Side-chain changes in a minibinder against a DUF493 domain-containing protein

The binder covers a surface made of strands, an adjoining helix and a loop on a DUF493 domain-containing protein from Acidithiobacillaceae. Hydrophobic side chains lie among lysine and arginine residues on this surface. Every gain, loss or unchanged result described here is a computed estimate, as is every structure, and none is measured.

Target sequence: MKTETRQADDFPHLHHVKVIGQHADLLGAVREAVEPHAPDLPESAFALRPSSQGQYLSVTISLEIQNEAQLLNIYTAVKAVDGVILCL

Starting binder, 64 residues: DPSEDELRDALIPRLISYHRAFEALIEERRRRRGGDGEEDAAEAQRLIIYFEIFLNRVFYSLLQ

Here is the predicted structure of the unmutated complex.
Amino acid sequence: MKTETRQADDFPHLHHVKVIGQHADLLGAVREAVEPHAPDLPESAFALRPSSQGQYLSVTISLEIQNEAQLLNIYTAVKAVDGVILCL
Amino acid sequence: DPSEDELRDALIPRLISYHRAFEALIEERRRRRGGDGEEDAAEAQRLIIYFEIFLNRVFYSLLQ
């Protein structure tokens, strides 16, 4: 429980947030959720893939995370997207 | 690389199971501590997010 940690020694760093969900437009919904917290991400930062058996969609967000607060804000925002099963 | 993502997808069902087990643990602890306020719910949410970040690190370390 390190809620007061605002700058870890390893920031900034590249992080690959993986969002698993069952949403018709998971990519669009995730992009909108992330925008306020990382507004200059190119489309190439987002990778949409169906699961191998088609049970869900996966969106991977690749970005340089500047601090812990940004990382927590992104997780909070994408977890709120309807149809998200797991964010990791 | 699509083949790496397919390998990673084989791990996802197990990670969902671990995540659900952790959520259940957090909810049980809230119930036993008598927590029912908005602050207790916010704390549970942050703990779950920290666990998700931990799973991210495990996920990518397994793939090297």
């Amino acid at each position: 429980m390190k809620t007061e940690t605002r700058q870890a020694d390893d920031f900034p760093h590249l992080h690959h947030v993986k969002v698993i969900g069952q949403h018709a437009d998971l990519l669009g919904a995730v992009r909108e959720a992330v925008e306020p917290h990382a507004p200059d991400l190119p489309e190439s930062a987002f990778a949409l893939r169906p699961s191998s058996q088609g049970q869900y969609l996966s969106v991977t967000i690749s970005l340089e995370i500047q601090n812990e607060a940004q990382l927590l804000n992104i997780y909070t925002a994408v977890k709120a997207v309807d149809g998200v099963i797991l964010c990791l | 690389d699509p083949s790496e993502d397919e390998l990673r997808d084989a791990l996802i069902p197990r990670l969902i199971s671990y995540h659900r087990a952790f959520e259940a643990l957090i909810e049980e602890r809230r119930r036993r501590r008598g927590g029912d306020g908005e602050e207790d719910a916010a704390e549970a949410q942050r703990l779950i997010i920290y666990f998700e970040i931990f799973l991210n690190r495990v996920f990518y370390s397994l793939l090297q």

On binder helix 1, D5 pairs with target R49, while I12, L15, I16 and H19 cover target I20, Y56, I85, L86 and L88. On helix 2, I49, Y50, E52 and I53 meet the target helix, and N56, F59 and Y60 meet the strands. Each mutant is built on, and compared with, the best design so far, called the incumbent. All changes are in the binder.

The first mutant, D5->E with F59->Y, is predicted to strengthen binding. On helix 1, E5 gives up the salt bridge to target R49 and only grazes it. On helix 2, Y59 rests against target K18 and L88, as phenylalanine did. These contacts do not explain the gain, and neither change can be credited alone. Both are carried forward.

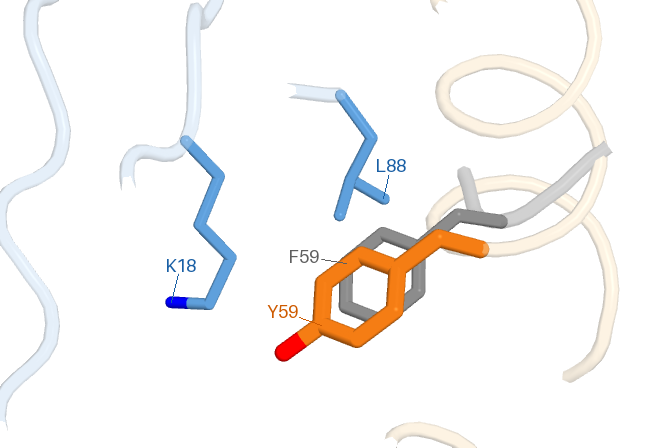
Binder F59->Y beside target K18 and L88, with the old side chain in gray, the new one in orange and target residues in blue. Throughout, dashed lines are the polar contacts of just the one model drawn; a bond that most other predictions lack is treated as absent in the text.

With E6->Q, Q45->R, E52->R and L55->Y, predicted affinity falls sharply. The pose shifts, and although R45 reaches target L72 and Y55 meets target L88, position 52 loses its salt bridge to target K79. Placing arginine near that lysine is a plausible cost, though it is not isolated here.

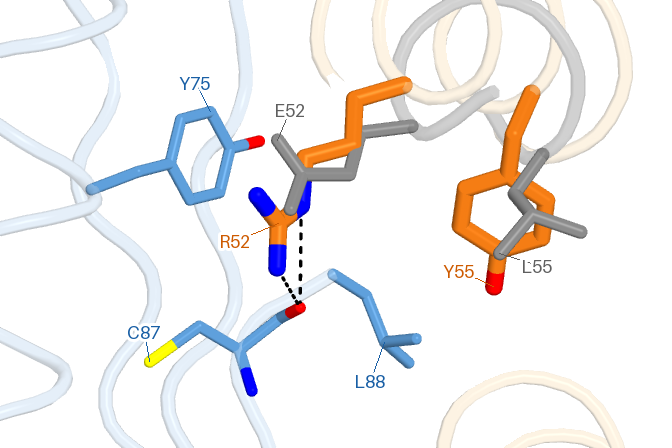
Binder E52->R and L55->Y near target Y75, C87 and L88, with the old binder laid onto the new pose.

The single change R8->E raises computed binding. Arginine at this helix 1 position has no lasting contact with the target, whereas glutamate forms salt bridges with target K18 and R49 and a hydrogen bond with target S58. Reversing the charge appears to let the binder use a basic patch that would tend to repel arginine. This mutant becomes the incumbent.

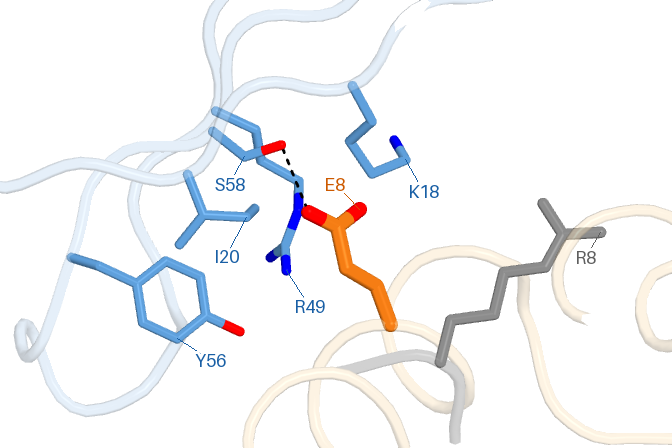
Binder R8->E among target K18, I20, R49, Y56 and S58.

Combining L15->E, I49->M, Y50->Q and Y59->W gives a mutant that ranks far worse. It cannot be placed reliably on the target, so its contacts are unknown. In the incumbent, I49 and Y50 share target L72, Y59 lies against target K18 and L88, and L15 skirts target L86 and L88. Disturbing several largely hydrophobic contacts at once may be responsible.

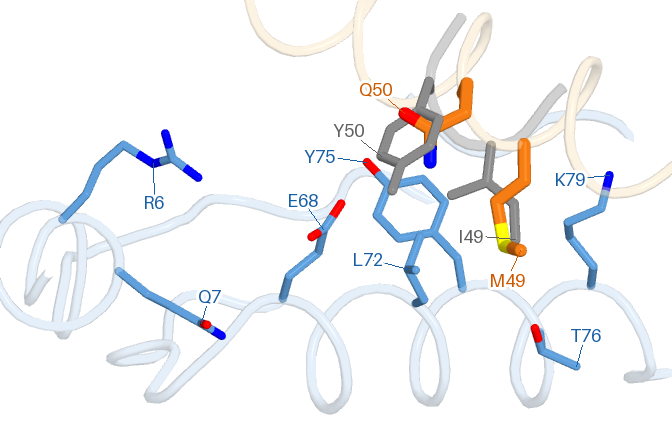
Binder I49->M and Y50->Q with target E68, L72, Y75, T76 and K79.

On its own, N56->K is predicted to weaken binding greatly. The helix 2 asparagine hydrogen-bonds to the backbone of both target H16 and L88. Lysine keeps the first bond and adds one to target H15, but loses the second, and binder Y60 leaves target H16. The paired backbone bonds seem to be worth more than the new contact.

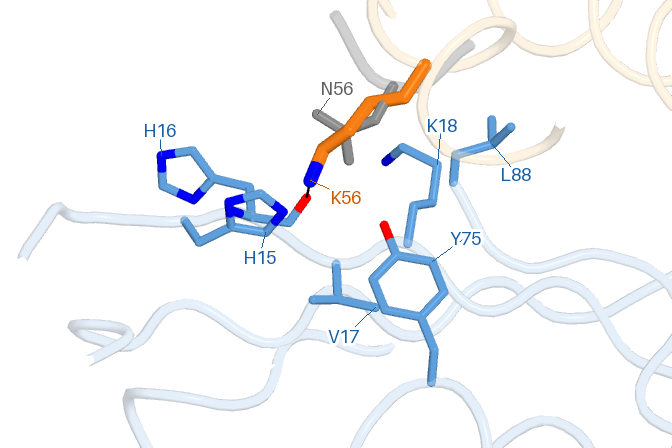
Binder N56->K beside target H15, H16 and L88.

Computed binding goes down steeply for D1->G, E8->Y, R29->Y and Y59->F together. Positions 1 and 29 have no stable target partner before or after. Y8 lies against target K18 and I20 without the glutamate's salt bridges, and F59 keeps target K18 but loses target L88. The missing charge at position 8 is a likely contributor.

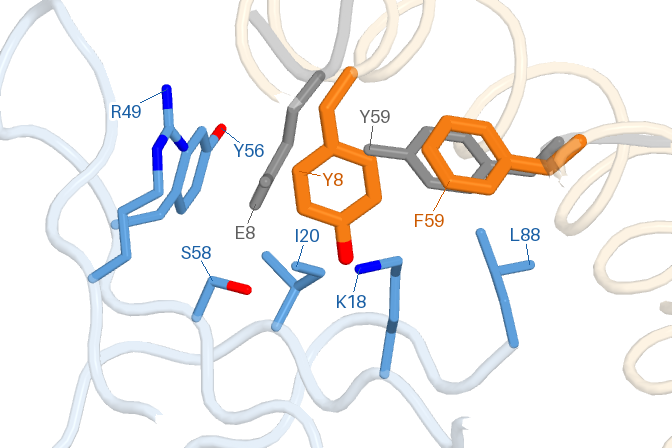
Binder E8->Y and Y59->F with target K18, I20, R49 and L88.

The pair Y50->L and Y59->F leaves predicted affinity about the same, and the incumbent stays. L50 loses the tyrosine's hydrogen bond to target E68 and its contact with target L72, while F59 still meets target K18 and L88. Neither tyrosine seems essential here, although new contacts from binder E4 and Y60 to target K18 may compensate.

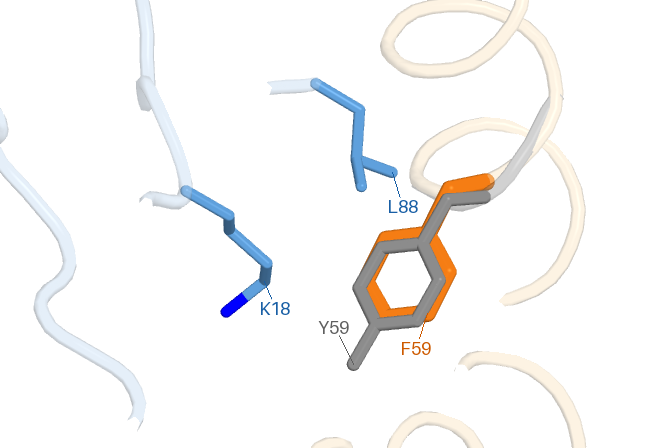
Binder Y59->F next to target K18 and L88.

A mutant carrying E5->D, E8->R, L47->R and E52->N ranks much worse. R8 puts a positive charge close to target R49, where glutamate made a salt bridge. N52 exchanges the bridge to target K79 for a backbone hydrogen bond with target C87. D5 only brushes target R49, and position 47 remains uninvolved. The charge reversal undoes an earlier predicted gain and probably explains part of the loss.

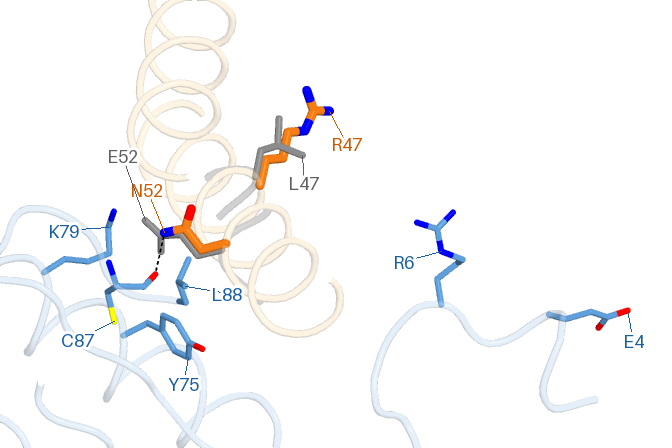
Binder E52->N and L47->R with target E4, R6, Y75, K79 and C87.

Y18->A makes little difference to computed binding and is not kept. Neither side chain at this helix 1 position holds a target contact, which fits the neutral result. A hydrogen bond appears between binder Q45 and target T76 without evident benefit.

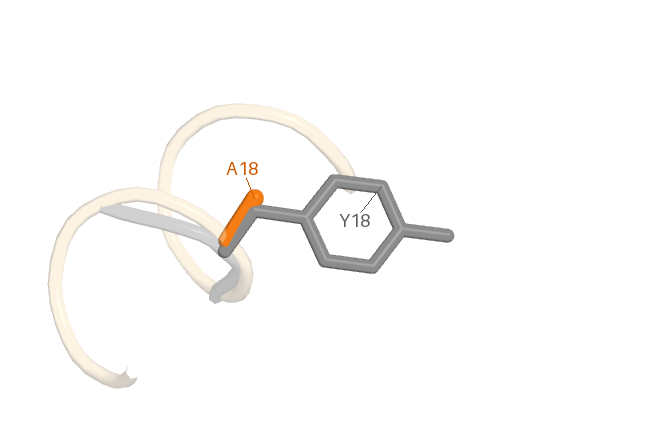
Binder Y18->A, with no target residue close enough to draw.

Together, H19->K, E52->F, N56->K and R57->L lower predicted affinity by a large margin. K19 still meets target L86, and K56 makes both backbone bonds, so those bonds alone are not sufficient. F52 leans on target L88 and loses the bridge to target K79, while L57 loses a hydrogen bond to target Q7. Replacing these polar contacts with hydrophobic side chains may account for the drop.

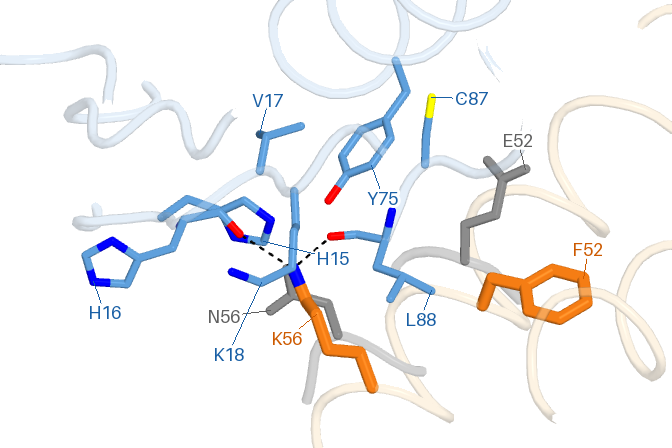
Binder N56->K and E52->F near target H16, Y75, C87 and L88.

The change N56->Q is predicted to weaken binding substantially. Glutamine carries the same amide on a side chain one carbon longer. It still touches target L88 and bonds to the backbone of target H16, but the backbone bond to target L88 is gone. As with the lone lysine change, the geometry of the pair appears to matter.

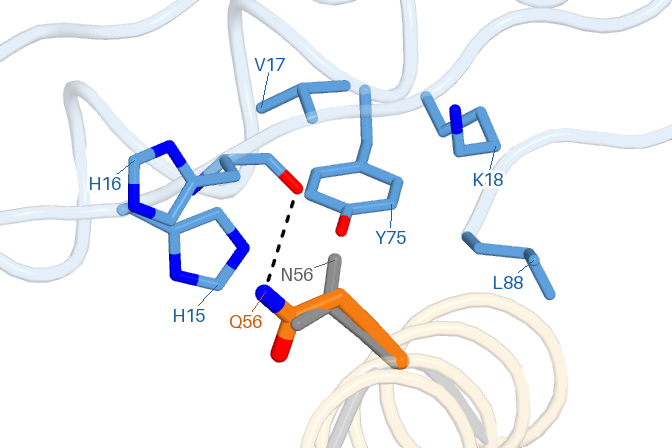
Binder N56->Q alongside target H15, H16, V17 and L88.

With E8->Y alone, computed binding goes far down. The ring settles against target S51, Y56 and S58, but the salt bridges to target K18 and R49 disappear. A new bridge from binder E4 to target K18 does not make up the difference. This suggests that position 8 contributes through charge pairing, which aromatic contact cannot replace.

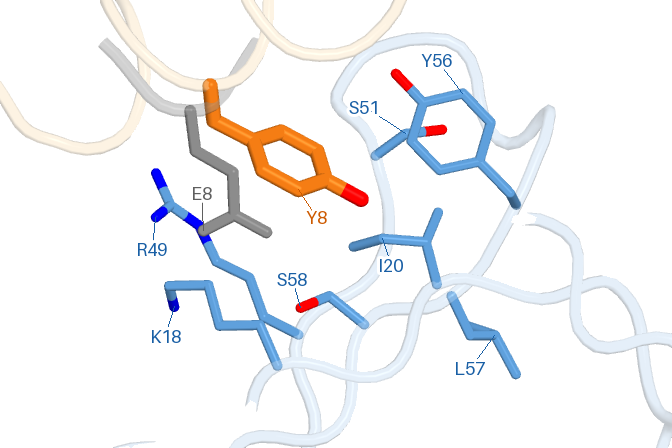
Binder E8->Y amid target K18, R49, S51, Y56 and S58.

Predicted affinity falls heavily with I12->A, I16->R, R20->E and E52->S. A12 scarcely reaches target I20 and Y56, R16 keeps target I85 but loses target L86, and E20 loses a faint contact with target I85. S52 bonds to the backbone of target C87 in place of the bridge to target K79. Poorer hydrophobic cover from helix 1 is one reasonable explanation.

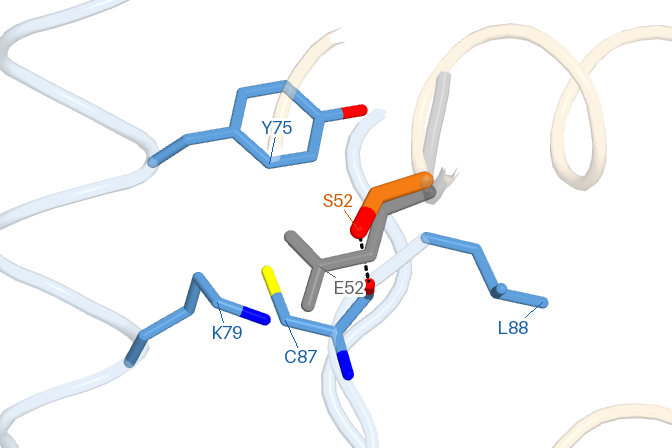
Binder E52->S beside target Y75, K79, C87 and L88.

The double mutant E5->I and E52->A ranks worse. I5 still lies against target R49, whereas A52 touches target L88 and gives up target Y75, K79 and C87. Binder D9 also loses its bridge to target R49, although binder E23 gains one to target K79. Either change could contribute.

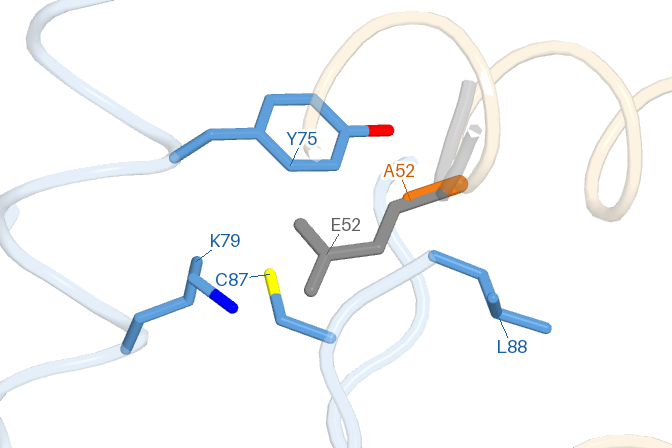
Binder E52->A near target Y75, K79, C87 and L88.

E5->R, E8->L, D9->A and H19->I are jointly predicted to weaken binding severely, and no reliable bound structure emerges. In the incumbent, all three acidic residues contact target R49, and H19 meets target L86. Removing those acids and adding an arginine probably destroys the charge match with the basic patch.

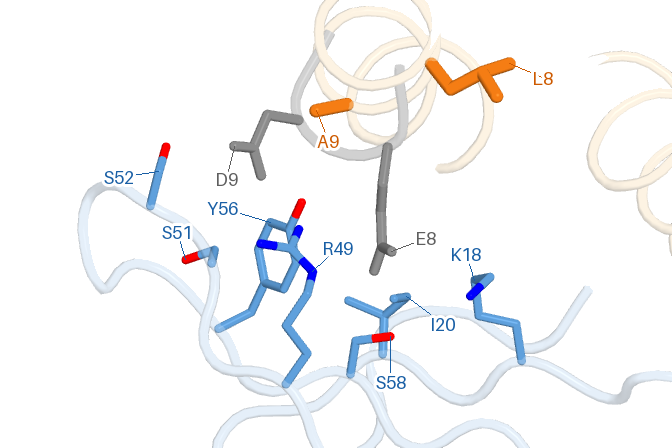
Binder E8->L and D9->A laid onto the incumbent's pose, with target K18, R49, S52 and S58.

Computed binding drops sharply with N56->Y. The new ring lies across target H16, K18 and L88 but makes neither backbone hydrogen bond, and binder Y59 loses target L88. Added bulk seems a poor substitute for polar bonds to these strands.

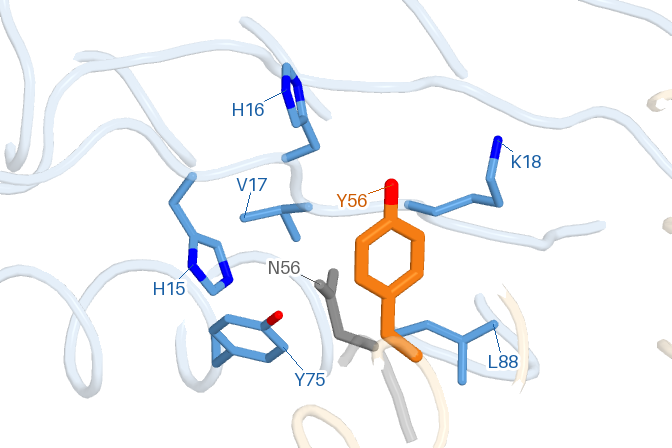
Binder N56->Y with target H15, H16, K18 and L88.

The combination of E8->D, L47->V, I49->T and Y50->N ranks far worse. In a shifted pose, D8 loses both salt bridges and only grazes target S52, suggesting that reach matters as well as charge. T49 keeps target L72 and Y75 but loses target K79, N50 makes only faint contact with target E68 and L72, and V47 stays uninvolved. The individual costs cannot be separated.

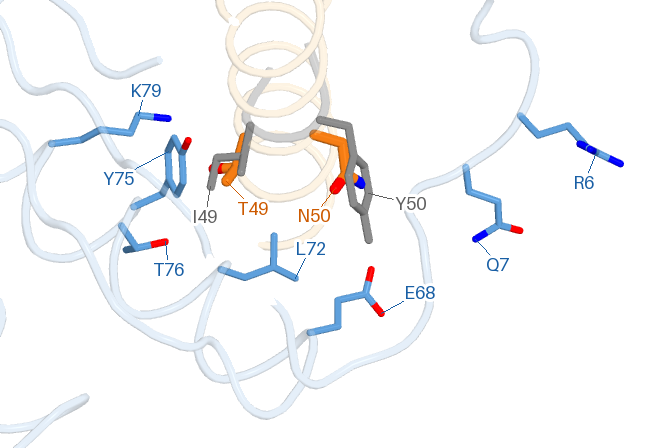
Binder I49->T and Y50->N near target E68, L72, Y75 and K79.

For D9->H with E52->I, predicted affinity is much lower. H9 loses the aspartate's salt bridge to target R49 and hydrogen bond to target S52. Binder I52 fits against target Y75, C87 and L88, but its side chain can form neither kind of bond. Lost polar contacts on both helices are a likely cause.

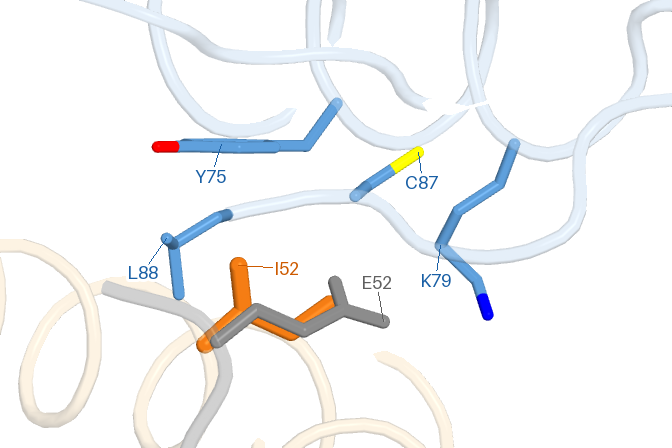
Binder E52->I among target Y75, K79, C87 and L88.

With H19->S, D40->E, E52->N and N56->K, computed binding goes up, and all four changes are kept. S19 largely withdraws from target L86, and position 40 remains without a partner. N52 trades the bridge to target K79 for a backbone bond to target C87, while K56 bonds to the backbone of both target H16 and L88. Binder D9 gains contacts with target S51, S52 and Y56, although binder E8 loses its bond to target S58. E52->N and N56->K each appear in mutants that rank far worse, so their effects seem to depend on context. They may suit the target backbone as a pair, but no mutant tests that pair alone.

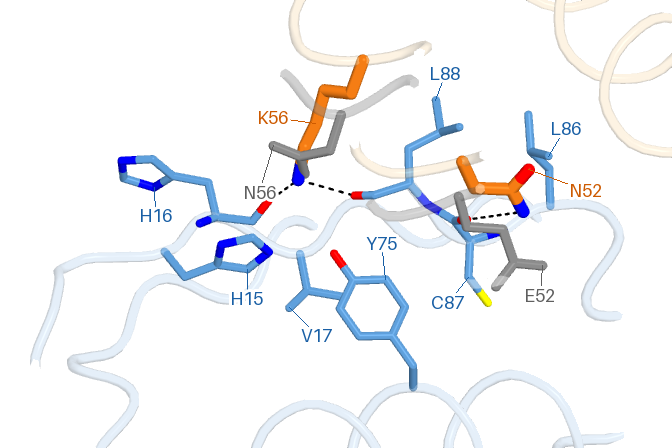
Binder N56->K and E52->N beside target H16, Y75, C87 and L88.

This mutant is the best design overall, ranking far better than the start with a confidently predicted interface. It carries D5->E, R8->E, H19->S, D40->E, E52->N, N56->K and F59->Y.

Final binder: DPSEEELEDALIPRLISYSRAFEALIEERRRRRGGDGEEEAAEAQRLIIYFNIFLKRVYYSLLQ

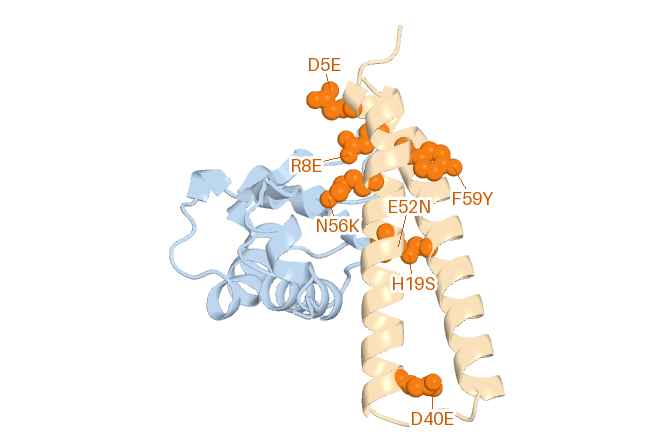
The whole final complex, with the target in pale blue, the binder in pale orange and side chains that differ from the start as orange spheres.

The predictions favor an acidic start to helix 1, facing target K18 and R49. Glutamate at position 8 has the clearest support, and D9 beside it links target R49 to the neighboring loop. The favored designs also keep hydrophobic side chains in the middle of the interface: I12 against target I20 and Y56, I16 against target I85 and L86, and I49 and I53 against target L71, L72 and Y75. None of these isoleucines is tested alone. Positions 18, 50 and 59 appear more tolerant, at least of alanine, leucine and phenylalanine respectively.

On helix 2, the predictions favor polar side chains at positions 52 and 56, either E52 with N56 or, alongside S19 and E40, N52 with K56. Both arrangements bond to the backbone of target H16 and L88 and give position 52 a polar partner. They disfavor arginine or tyrosine at position 8 and lone changes at position 56 that break a backbone bond. On the less direct evidence of combined changes, they also disfavor hydrophobic residues or arginine at position 52, and small or charged replacements for the helix 1 isoleucines.